Designing an antibody Fv against an archaeal PUA-like domain

An arginine on one of the target's strands stands out at this site, because the starting antibody meets it with both an aromatic ring and a hydrogen bond. The target is the rRNA small subunit methyltransferase F RNA-binding PUA-like domain-containing protein of Candidatus Korarchaeum cryptofilum, possibly just one domain of it.

Target sequence: MKEFLEWVKDWFGSEISGVELFPSGKDKIRACSPEAKVEISNVFLRGVYVAKRAPYGFIISIEGSFIIGRSAKRHLVDLSESDFRRWMRGDYIELKLPEKGVYIVRYGEVFAGSGYYDGRVLRNLIPKVRTLEREG

Starting Fv: VH: DVQLQESGPGLVKPSQSLSLTCTVTGYSITSDYDWNWIRQFPGNELEWMGYIKYGGSTSYNPSLKSRISITRDTSKNQFFLQLNPVTTEDTATYYCARADYTDGLIDYWGQGTLVTVSA VL: DIKMTQSPSLMSASPGEKVTMTCSASSSITFFYWYQQKPRSSPKPWIYLASNLVSGVPARFSGSGSGTSYSLTISSMEAEDAATYYCQQSYGGISTFGAGTKLEIK

Predicted complex (target, then binder):
């Protein structure tokens, strides 16, 4: 938890407010309103998914991209309408950004998750619903 | 269980087209992942050829871009490789495989199918 | 295009020996993987994002590295570890493999 908050402040210049953050499982971070945390104890731990640890930082969900992005001072990327349509299909976006790392994606007033910029493309990191994952 | 199985002709003449099918069971090719073709030459060198993403867009190895096409039939849960024209240098074992979108790991590989390009 | 160079191309180790093999990239990369392949089998995922073991991989394996220099280490060689190991990178939506390191048991 402390590592995530320091990363958000250092990398995005963002301060998280208006939500309560808590760890979920071994690598995920979730959020709820302060009021919801008090009112429903066990269901409380199910809040909205915000982030998942990865070796290159954290993968940020769509909800997390709003929570972090609304006060972010750097590492936001604004997409054109055509690039945003491709982004929402799971495509990589070819563009030039100032440095490698995790960026929050924005289109107009909409935050659309995160990507990893490798120096040539913004790799799409939006978590997708997996219909079934089998352990054979 | 997720399984990938290659099928197609094992012998193709030079200057003709190579066409292979990957049949996927246990997972829908439109739900997630990148669906790849990879080949292994007789000297054991691996070459990534390209993929089709779960959303339908493609990416190709630049060395093959003029000759390769990857398509799919989502109703049969299959994706296809076409390489045209071929030469004897295209003799290889061809694998289909899937890769995770977040970490890029190629987690499931087919058994592979040998294609010989010979007159 | 990023070239991956594996070294050595062939090596042998006795049971219990520490094994280290290397993979270098022609320019800095972020997404790096190792695969194990035994004769008459397709490659198996082994290590992802340089240092994370795939589920089921023995704990004697480890991976390390960043930028242009990566390594795979076996702390104590076992006969079942005899295989060819391939490194792979992904950059700009395009993947490349190294030529492989063949590891034999003495």

H: and L: mark the binder's heavy and light chains, and unprefixed residues belong to the target. Numbering runs sequentially along each chain and follows no antibody scheme. All structures and effects on binding come from computation, not measurement.

At the start, that arginine, R123, lies against L:F31 and hydrogen bonds to L:S90. L:F31 also meets Y56 and Y116. On the heavy side, H:Y101 covers L125, I126 and P127, while CDR-H2 faces G90 and D91. Each design below is built on the running best and compared with it.

1. H:Y33L/H:D34P gives a predicted loss. In CDR-H1, H:Y33 has no stable target contact and H:D34 only grazes Y92, yet the variant cannot be placed reliably. Losing the ring or constraining the backbone with proline may disturb the loop's support, but the two effects cannot be separated.

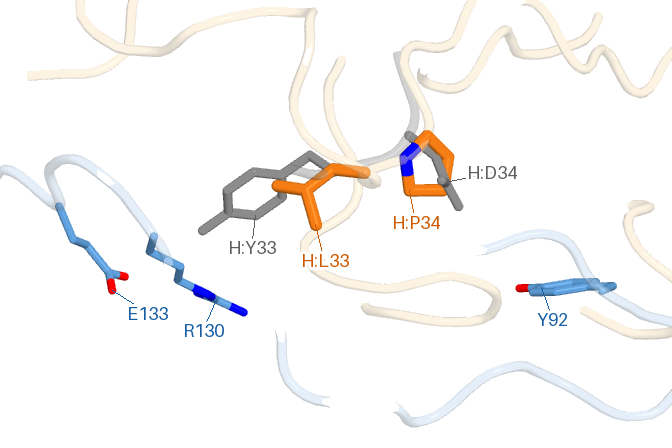
H:Y33L/H:D34P overlaid on the earlier pose, with old side chains in gray, new ones in orange, and target Y92, R130 and E133 in blue. These views use one predicted model apiece and draw its polar contacts as dashes; some don't hold up in repeat predictions, and the text doesn't count them.

2. With H:Y108R/L:S90I, predicted affinity is far lower. H:Y108 in CDR-H3 makes no lasting contact, whereas L:S90 in CDR-L3 hydrogen bonds to R123. Isoleucine removes the hydroxyl and adds bulk, which may explain why no convincing complex forms, although the new heavy-chain charge could contribute.

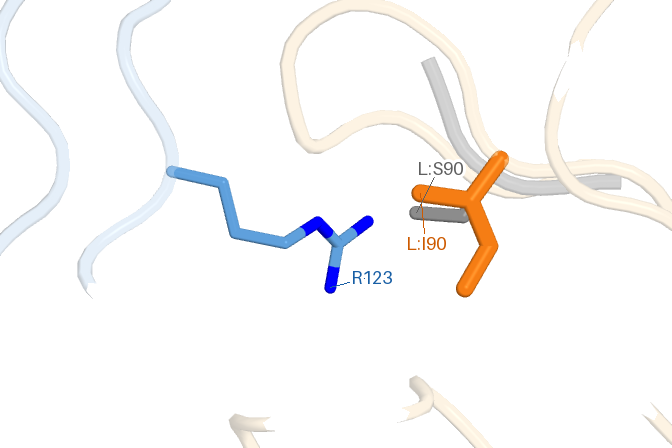
L:S90I overlaid on the earlier pose, beside target R123.

3. H:Y33Q lowers predicted affinity. The binding mode becomes uncertain, although the tyrosine has no steady target contact to lose. Since this replacement comes alone, it suggests that the ring helps shape CDR-H1 or its surroundings.

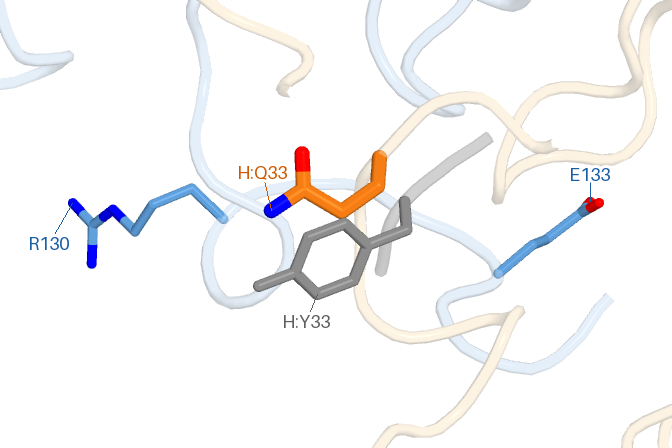
H:Y33Q with target R130 and E133.

4. H:K53N brings a predicted gain. The CDR-H2 lysine rests against D91, while asparagine hydrogen bonds to both D91 and the G90 backbone. A short amide apparently fits this target loop better than a long, flexible cation, even next to an acid. This design becomes the running best.

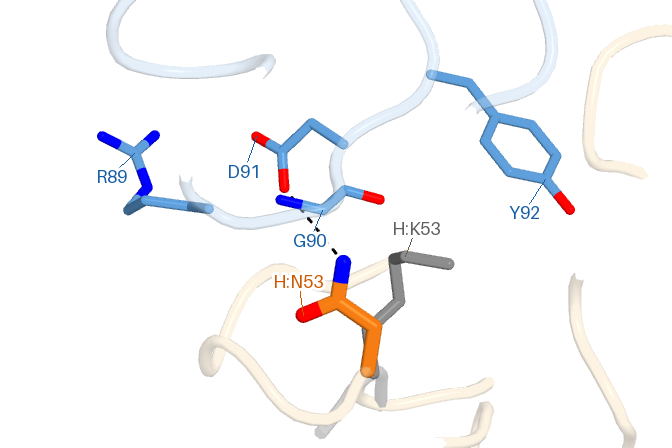
H:K53N with target R89, G90, D91 and Y92.

5. L:G93L leaves predicted affinity about the same. The CDR-L3 glycine only brushes Y92 and V121, and leucine settles against both as well as R123. The pose shifts, bringing L:L49 against Y56 and adding hydrogen bonds from the L:S90 backbone to R123 and from L:Y91 to the G119 backbone. These extra contacts yield no clear benefit, and the running best stays as it is.

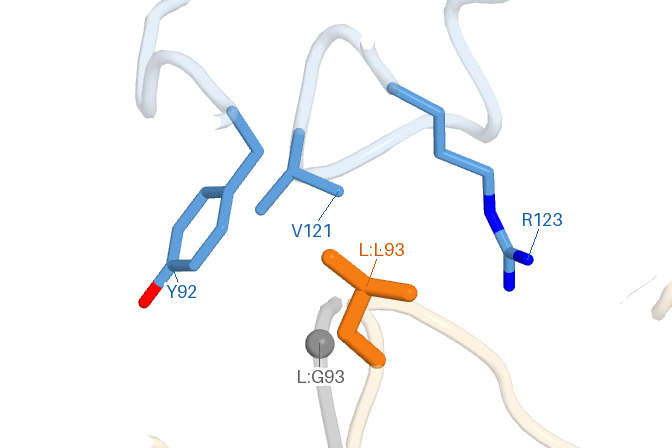
L:G93L with target Y92, V121 and R123.

6. H:Y33I/H:T102I produces a large predicted loss. H:T102 in CDR-H3 touches L125 and hydrogen bonds through its backbone to Y56, and the variant has no dependable pose. A larger, nonpolar side chain might displace that backbone. However, replacing H:Y33 is already costly in design 3, so the blame cannot be assigned to H:T102I alone.

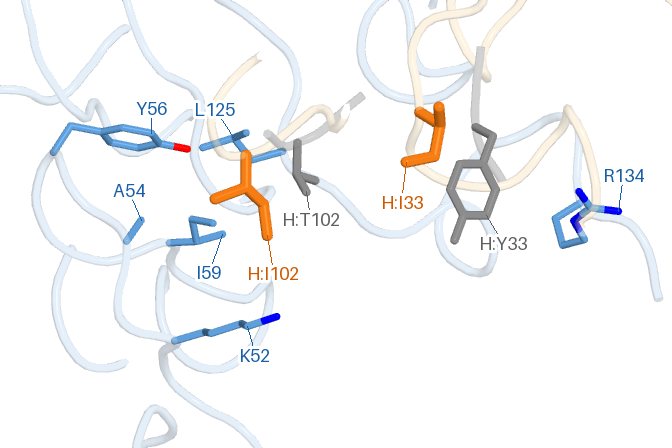
H:Y33I/H:T102I with target residues including Y56, I59 and L125.

7. For H:A99K, predicted affinity drops sharply. This CDR-H3 alanine has no regular partner on the target, so contacts do not explain why the lysine variant fails to dock consistently. Perhaps the base of the loop cannot accommodate a long, charged side chain.

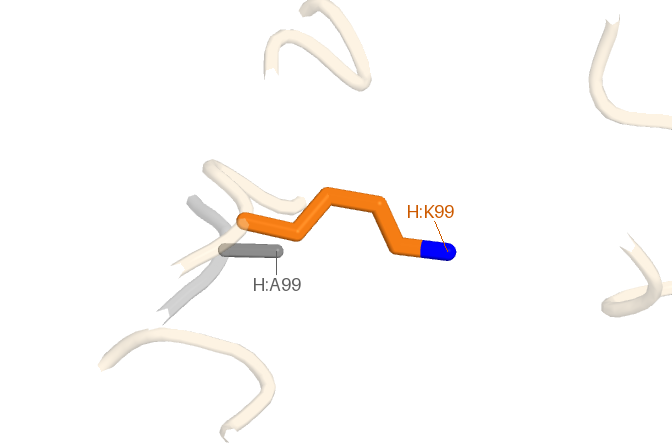
H:A99K, with no target residue near enough to be drawn.

8. H:G104P/L:Y91T results in a large predicted loss. H:G104 in CDR-H3 just reaches R123, and L:Y91 in CDR-L3 lies against D118 and R120. With both replaced, the pose is unresolved. Proline could distort one loop and threonine offers less surface in the other, so either may be responsible.

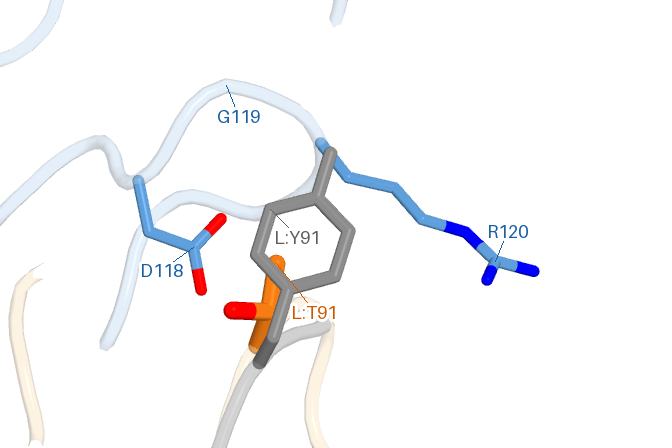
L:Y91T with target D118, G119 and R120.

9. H:S31T/H:N53G has much lower predicted affinity. H:S31 in CDR-H1 makes only glancing contact with K128, while glycine removes the amide that bonds to G90 and D91. No trustworthy pose remains. Design 4 makes the missing amide a plausible cause, though the threonine is not tested separately.

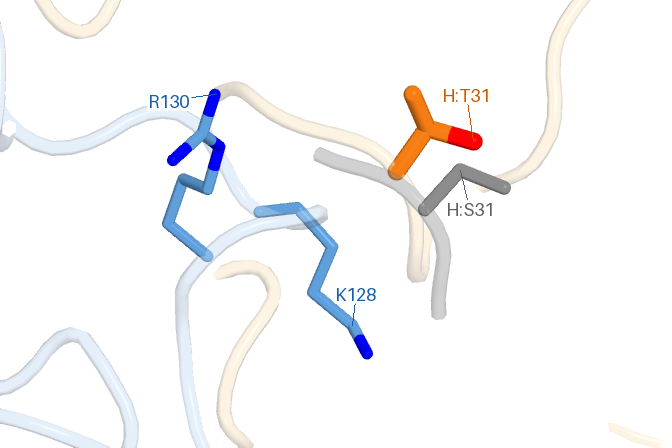
H:S31T with target K128 and R130.

10. L:N52M causes a steep predicted loss. The CDR-L2 asparagine is only just in reach of P55, and the methionine variant has no well-defined placement. So marginal a contact does not account for the size of the effect.

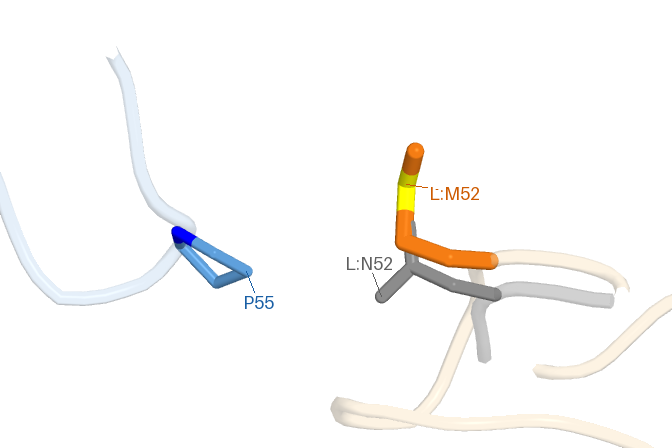
L:N52M beside target P55.

11. With H:S31G/L:Y91D, predicted affinity is higher. Glycine gives up the serine's faint contact with K128. Aspartate loses the tyrosine's contact with R120 and stays against D118, putting two negative charges close together. That would normally be unfavorable, but elsewhere H:D32 gains a hydrogen bond to the K128 backbone, L:I2 meets R120, and L:F31 reaches D118. The smaller side chains may let their neighbors seat better. Neither replacement can take sole credit, and both enter the running best.

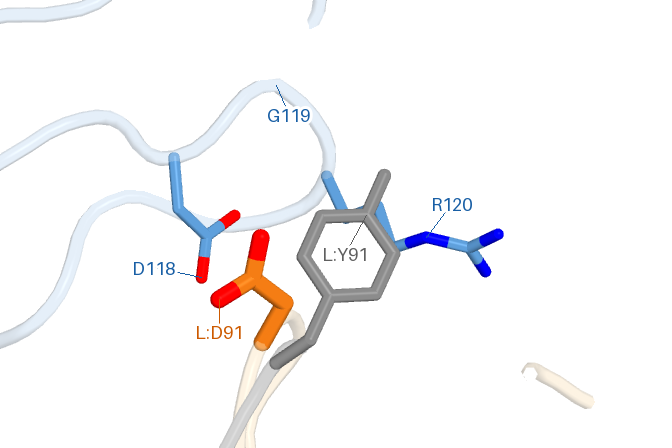
L:Y91D with target D118, G119 and R120.

12. L:G93L, made on this new background, gives a predicted gain. Leucine again replaces glycine's faint contacts with fuller ones to Y92, V121 and R123, although H:N53 loses its hydrogen bond to D91. The contrast with design 5 suggests that the value of covering this patch depends on one or both replacements from design 11. The leucine is carried forward.

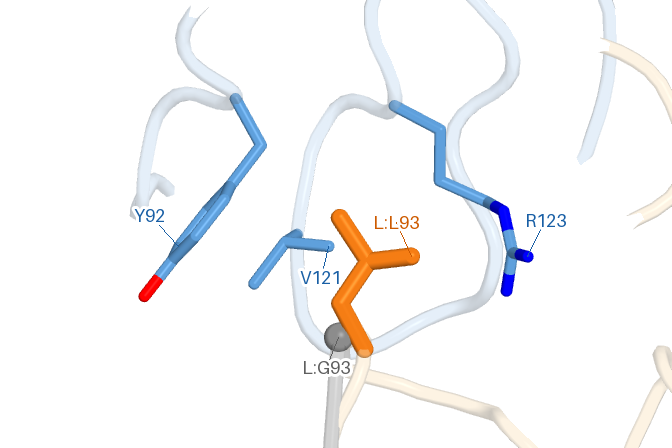
L:G93L among target Y92, V121 and R123.

13. H:G104N/L:F31P sends predicted affinity far lower. In the running best, L:F31 of CDR-L1 spans Y116, D118 and R123, while H:G104 skims R123. The variant finds no reliable binding mode. Losing the ring is an obvious suspect, but both designs that replace H:G104 fare badly, so the glycine may matter too.

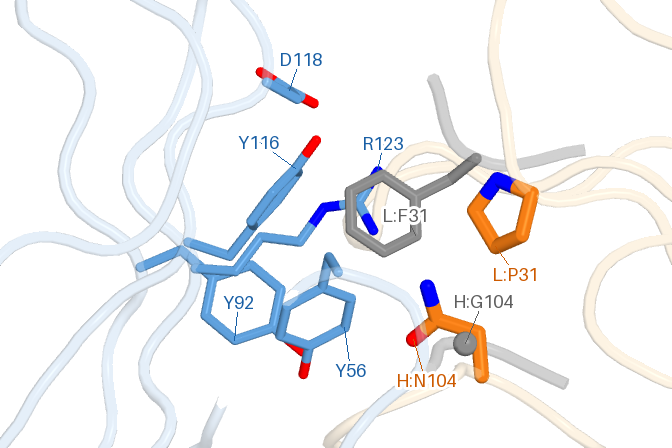
H:G104N/L:F31P with target Y56, Y92, Y116, D118 and R123.

14. L:S27Y makes essentially no difference to predicted affinity. The CDR-L1 serine hydrogen bonds to R120, which tyrosine scarcely contacts. That bond seems to contribute little, perhaps because water competes for it. The running best keeps its serine.

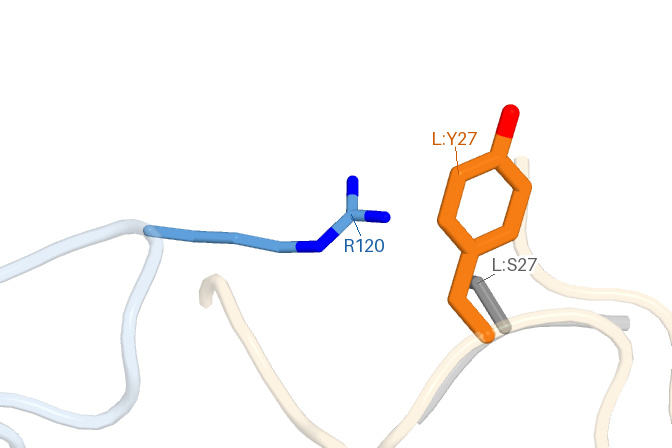
L:S27Y beside target R120.

15. L:D91N ends in a predicted loss. Asparagine removes the like-charge pairing with D118, stays in contact with it and adds a hydrogen bond to its backbone, all of which looks helpful locally. However, L:I2 loses its contact with R120. The aspartate may help position the light chain, or suit a wider surface that carries K100, R120 and R123, and it is retained.

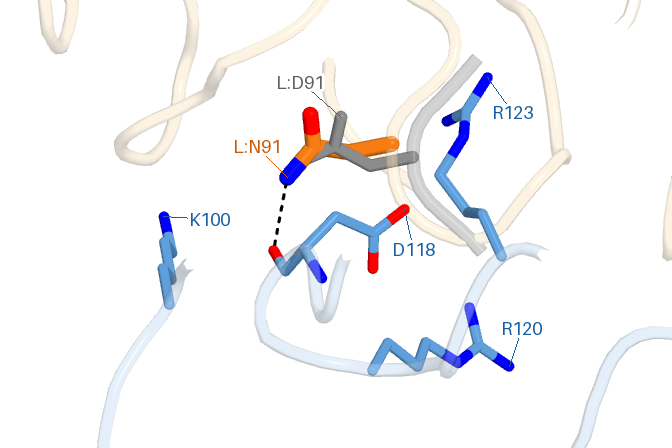
L:D91N with target K100, D118, R120 and R123.

The best overall is design 12, which carries H:S31G/H:K53N/L:Y91D/L:G93L. Its predicted affinity is far higher than that of the starting Fv, and its interface is modelled with confidence.

Final Fv: VH: DVQLQESGPGLVKPSQSLSLTCTVTGYSITGDYDWNWIRQFPGNELEWMGYINYGGSTSYNPSLKSRISITRDTSKNQFFLQLNPVTTEDTATYYCARADYTDGLIDYWGQGTLVTVSA VL: DIKMTQSPSLMSASPGEKVTMTCSASSSITFFYWYQQKPRSSPKPWIYLASNLVSGVPARFSGSGSGTSYSLTISSMEAEDAATYYCQQSDGLISTFGAGTKLEIK

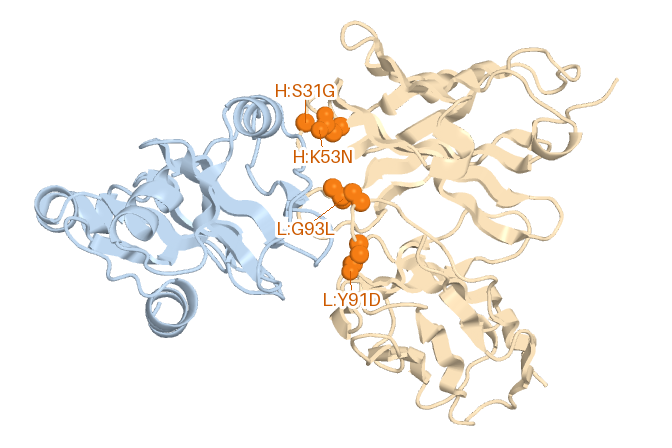
The final complex, with the target in pale blue, the binder in pale orange and the side chains that differ from the start as orange spheres.

The predictions favor a binder that surrounds R123 with an aromatic ring at L:F31, a small hydrogen-bonding side chain at L:S90 and an aliphatic one at L:L93, which also covers Y92 and V121. That leucine brings a predicted gain only on the background containing H:G31 and L:D91. At L:D91, aspartate is preferred to asparagine despite the neighboring D118.

On the heavy side, the favored design presents short polar residues, H:N53 and H:S57, to G90 and D91. The rings of H:Y54 and H:Y101, together with H:D32, cover the stretch from L125 to K128, and H:T102 links Y56, I59 and L125. Of these, only the asparagine is supported by an isolated replacement, and the rest are inferred mainly from modelled contacts.

The predictions argue against replacing H:Y33, putting lysine at H:A99 or putting methionine at L:N52, even though these positions have little or no target contact when tested. Proline in the binding loops also looks risky, though it is only tried alongside other replacements. Overall, they favor keeping the loops' support intact and judging each side chain together with its neighbors.